Client: The target is a bacterial metalloregulator, a transcription factor of the ArsR/SmtB family. Its site is a largely helical surface, and my design is a 91-residue minibinder.

Target sequence: MSDFTWITSLDDLTEAAECFRTLAHPVRLRMIEVLLDHRLTVGEIAELCEIQPHAASEHLGMMRDRGLLDAEREGRKMFYTIAEPGLRSIMDCVHRRYRGEPSCDRPPVNQKENAR

Starting binder: GPTLAEIIIAAIRNAKSLEELLANAAKGWLLFRKAVREGDPEVTEALLKALLEALIAMAKSNAEESNRRLREKYGDDDIPVDLDKDEQDLQ

Consultant: The binder's second and third helices lie against a hydrophobic patch around target Phe20, Leu23 and Ile90, with target Glu84 nearby. Every structure and binding verdict here comes from computation, not measurement.

Client: Will tryptophan in place of Leu4, with tyrosine in place of Leu48, let the binder engage the target more strongly?

Consultant: No, about as strongly by prediction, so the starting design remains the current lead. In the first helix, Trp4 reaches target Ser2, Asp3, Phe4 and Trp6, where leucine has no steady partner. In the third, Tyr48 keeps target Cys93 but loses Ser89 and Ile90. The gain and loss may cancel.

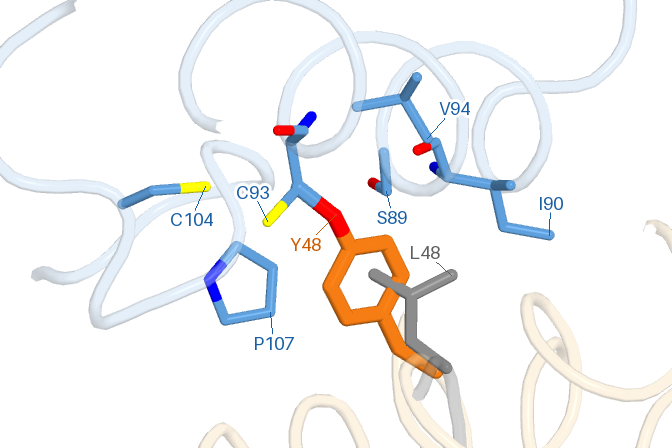
Tyrosine (orange) in place of Leu48 (gray), with target residues in blue, including Ser89, Ile90 and Cys93. The close-ups each come from a single predicted structure, whose polar contacts are dashed; the discussion ignores those that don't recur across predictions.

Client: Does histidine in place of Arg33 impair binding?

Consultant: Yes, predicted binding is impaired. Arg33, in the second helix, forms a salt bridge with target Glu84, and the variant cannot be placed reliably. Histidine is shorter and mostly uncharged, so it probably cannot maintain that pairing.

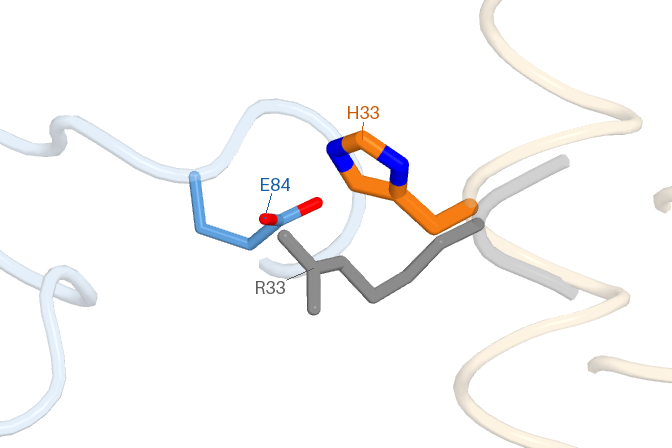
Histidine in place of Arg33, with target Glu84.

Client: Which direction does binding move with aspartate in place of Ile56 and isoleucine in place of Met58?

Consultant: Nowhere; the prediction stays flat. In the third helix, position 56 goes from grazing target Arg97 to grazing Tyr98, while Ile58 keeps target Phe20 and adds Ala24. The binder shifts and its Lys73 pairs with target Glu58, without net benefit.

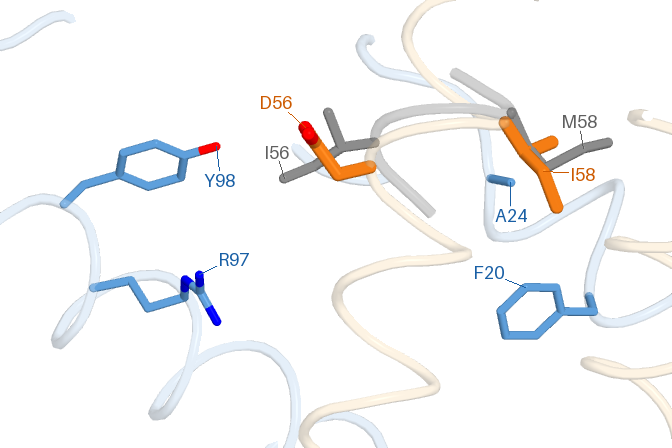
Aspartate in place of Ile56 and isoleucine in place of Met58, with target Phe20, Ala24, Arg97 and Tyr98.

Client: Will methionine in place of Ala26 strengthen the binder's hold?

Consultant: No, it is expected to hold far less strongly. Ala26, in the second helix, sits against target Ala16 and Ala17. Methionine probably cannot fit between such closely spaced helices, and no convincing complex emerges.

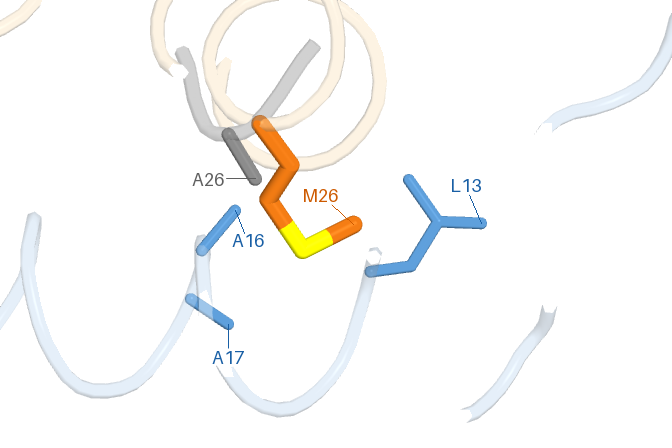
Methionine in place of Ala26, with target Leu13, Ala16 and Ala17.

Client: Does methionine in place of Leu55 impair binding?

Consultant: No, it improves predicted binding, and this variant becomes the current lead. Met55, in the third helix, keeps leucine's contacts with target Phe20, Leu23 and Ala24 and adds Ile90. Its longer, flexible chain may fill the hydrophobic patch better. The binder also resettles, bringing its Leu4 onto target Trp6.

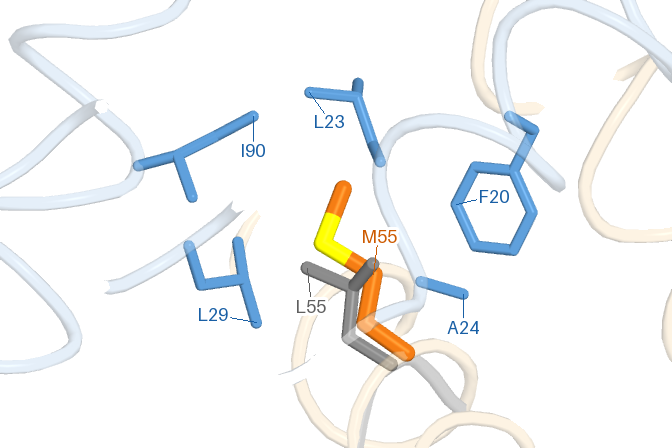
Methionine in place of Leu55, with target Phe20, Leu23, Ala24, Leu29 and Ile90.

Client: Which way does binding go with arginine in place of Glu45?

Consultant: It stays level in the model. Neither side chain at this third-helix position holds a steady target contact in this comparison, which may be why reversing the charge matters little.

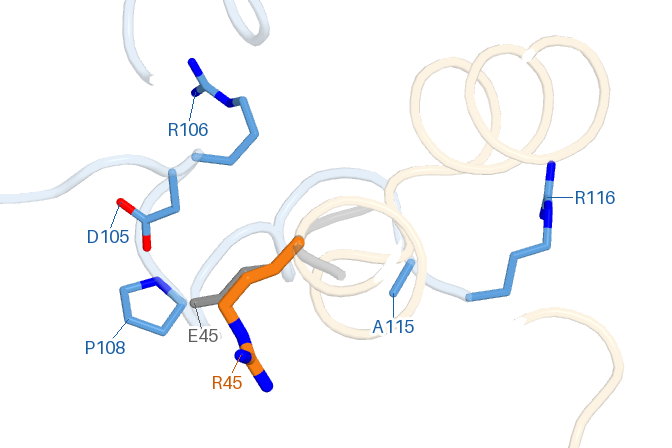
Arginine in place of Glu45, with target Asp105, Arg106 and Pro108.

Client: Will glutamine in place of Ala25 make the binder engage more strongly?

Consultant: No, far less strongly, the prediction says. Ala25, in the second helix, rests on target Phe20, and the variant finds no dependable docking arrangement. A larger, polar side chain probably crowds that ring.

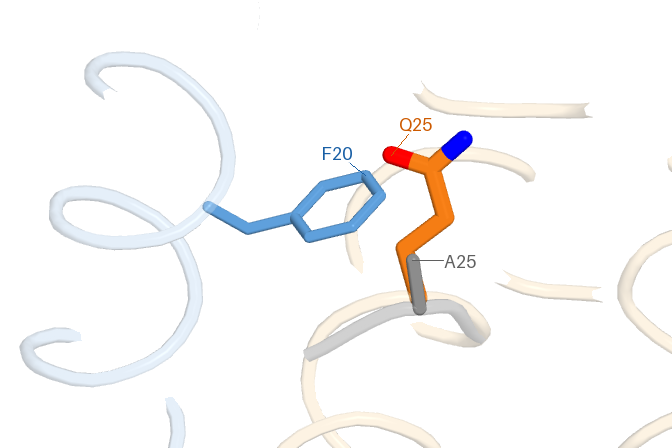
Glutamine in place of Ala25, with target Phe20.

Client: Does asparagine in place of Asp86 harm binding?

Consultant: No; computed binding is left intact. Neither residue at this fourth-helix position contacts the target consistently. A shift lets binder Tyr74 hydrogen-bond to target Glu58, but the current lead stands.

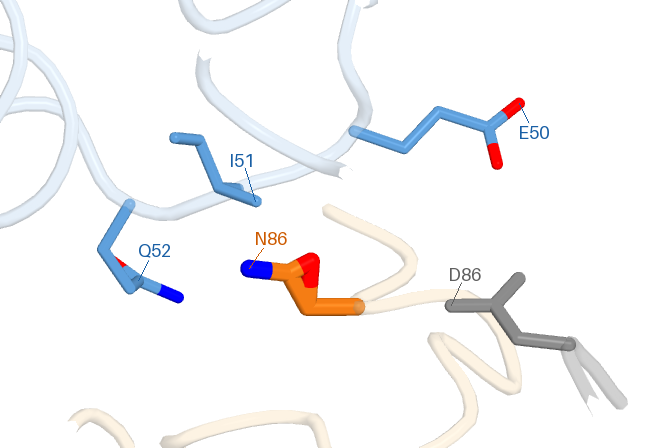
Asparagine in place of Asp86, with the old binder overlaid on the new pose and target Glu50, Ile51 and Gln52 shown.

Client: Which direction does binding move with glutamine in place of Met55 and arginine in place of Pro80?

Consultant: Steeply downward in the prediction, with no trustworthy bound structure. Met55 lies among target Phe20, Leu23, Ala24 and Ile90, while Pro80, in a binder loop, touches target Ile51. Burying a polar amide could be costly, as could losing proline's rigidity, but the effects cannot be separated.

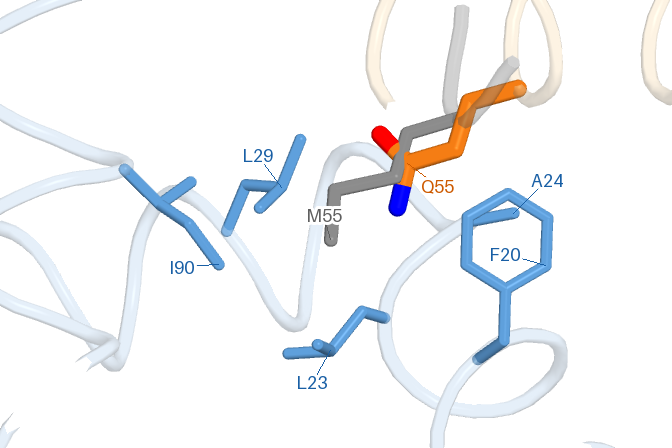
Glutamine in place of Met55, with target Phe20, Leu23, Ala24 and Ile90.

Client: Will valine in place of Ala63 let the binder engage more strongly?

Consultant: Yes, more strongly as modelled, making this the current lead. Alanine, in the third helix, only brushes target Pro26, whereas valine packs against both His25 and Pro26, plausibly filling spare room. The binder shifts, and its Leu70 meets target Ala55 and Glu58.

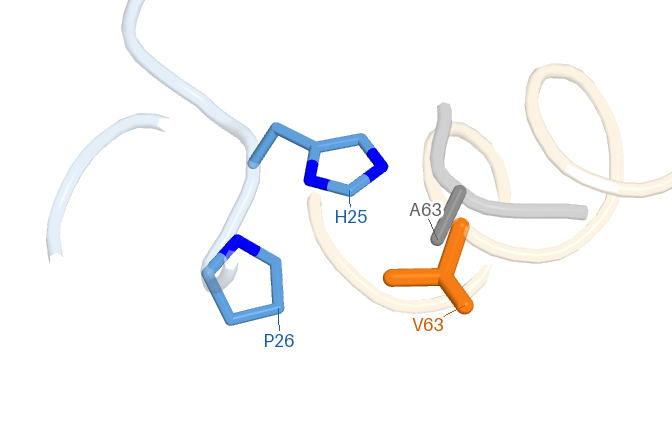
Valine in place of Ala63, with target His25 and Pro26.

Client: Does tyrosine in place of Leu70 impair binding?

Consultant: No; predicted binding is preserved, and leucine stays. Tyr70, late in the third helix, keeps target Ala55 but trades Glu58 for packing and a hydrogen bond with target His54, apparently an even exchange.

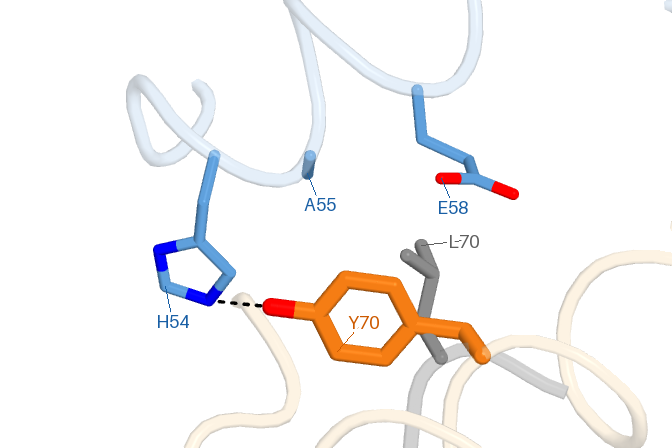
Tyrosine in place of Leu70, with target His54, Ala55 and Glu58.

Client: Where does binding go with alanine in place of Lys27?

Consultant: Nowhere, by prediction. Lys27, in the second helix, only skims target Leu13 here, and alanine skims Leu13 and Trp6, so there seems little to lose or gain.

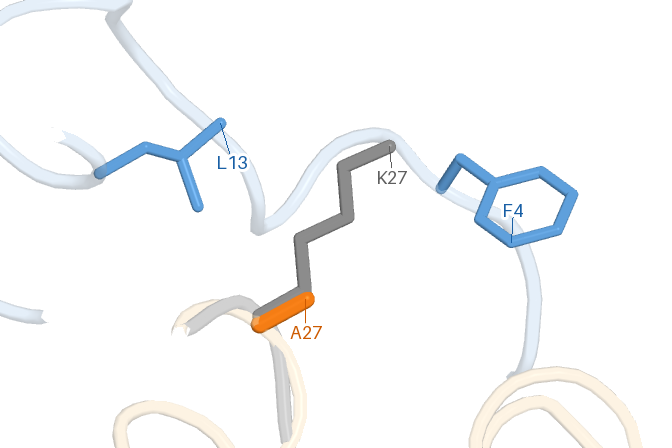
Alanine in place of Lys27, with target Phe4 and Leu13.

Client: Will alanine in place of Leu48 give stronger engagement?

Consultant: Yes, stronger engagement is predicted, and this becomes the current lead. Ala48 keeps target Ser89 and Ile90 but gives up Cys93. As the binder moves, its Val36 gains target Pro85 and its Ile56 gains target Arg97, while its Trp29 loses target Ile90. A smaller residue may let the helices settle better, though the local contacts alone do not explain the gain.

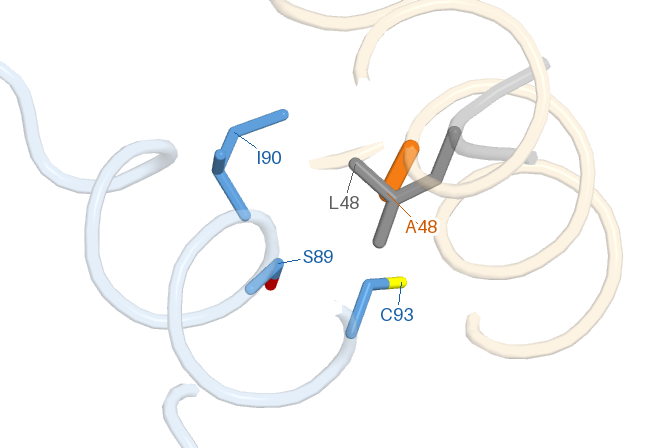
Alanine in place of Leu48, with target Ser89, Ile90 and Cys93.

Client: Does tyrosine in place of Asp78, with phenylalanine in place of Asp89, impair binding?

Consultant: No, modelled binding improves, and both replacements join the current lead. Neither aspartate has a steady partner, whereas Tyr78, in the loop, meets target Ala55, and Phe89, in the fourth helix, meets target Pro26. The rings probably cover more nonpolar surface, but neither can be credited alone.

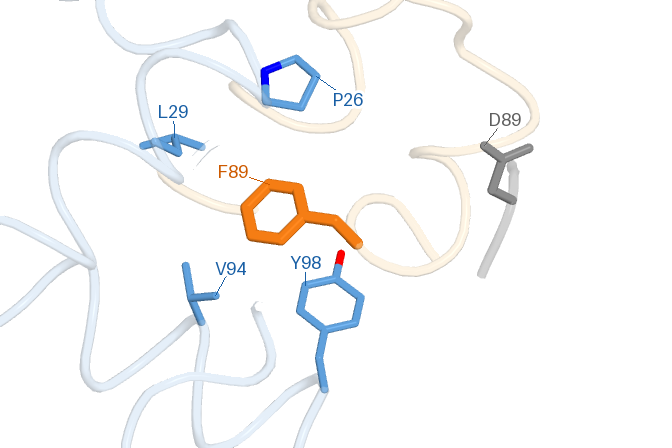
Phenylalanine in place of Asp89, with the old binder overlaid on the new pose and target Pro26, Leu29, Val94 and Tyr98 shown.

Client: Which direction does binding move with glutamine in place of Lys49?

Consultant: It is expected to stay flat. Either side chain at this third-helix position makes only glancing contact with target Cys93. Binder Phe89 picks up target Tyr98, without evident benefit.

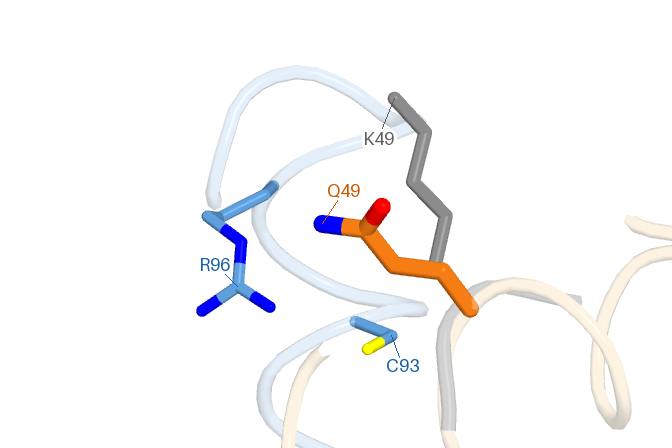
Glutamine in place of Lys49, with target Cys93 and Arg96.

Client: Will leucine in place of Phe32 let the binder engage more strongly?

Consultant: No, about as strongly in the model. Phe32, in the second helix, covers target Gly86, Ser89 and Ile90. Leucine retains only Ile90, which may be the contact that matters most there.

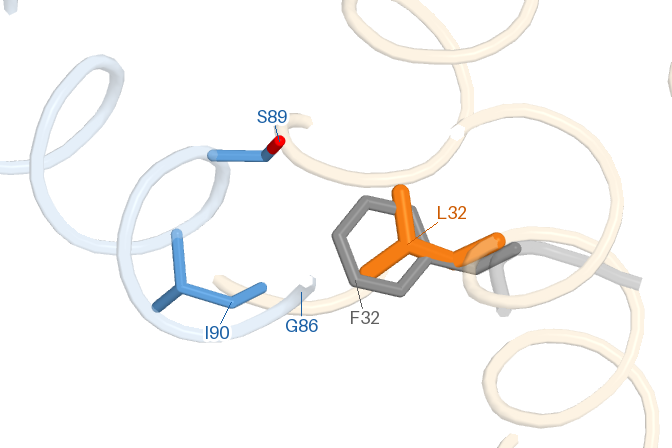
Leucine in place of Phe32, with target Gly86, Ser89 and Ile90.

Client: Which variant ranks highest overall?

Consultant: The one carrying Ala48, Met55, Val63, Tyr78 and Phe89. It is predicted to bind far better than the start, with a confidently modelled interface.

Its sequence: GPTLAEIIIAAIRNAKSLEELLANAAKGWLLFRKAVREGDPEVTEALAKALLEAMIAMAKSNVEESNRRLREKYGDDYIPVDLDKDEQFLQ

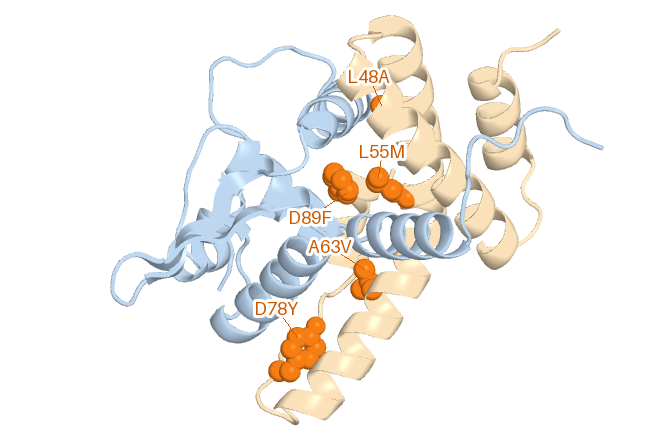
The whole final complex, with the target pale blue, the binder pale orange and side chains that differ from the start as orange spheres.

Client: What does this target want from a binder?

Consultant: The predictions favor a hydrophobic core over target Phe20, Leu23 and Ile90, supplied by binder Trp29, Phe32, Leu51, Met55 and Met58. Methionine outranks leucine at 55, while leucine suffices at 32. They favor alanine at binder positions 25, 26 and 48, and arginine at 33 to pair with target Glu84. Beyond the core, they favor valine at 63 against target His25 and Pro26, and aromatic residues at binder positions 78 and 89, taken together.

They argue against long side chains at 25 or 26, against histidine at 33, and against combining glutamine at 55 with arginine at 80. Changing the charge at binder positions 27, 45, 49 or 86 makes little predicted difference.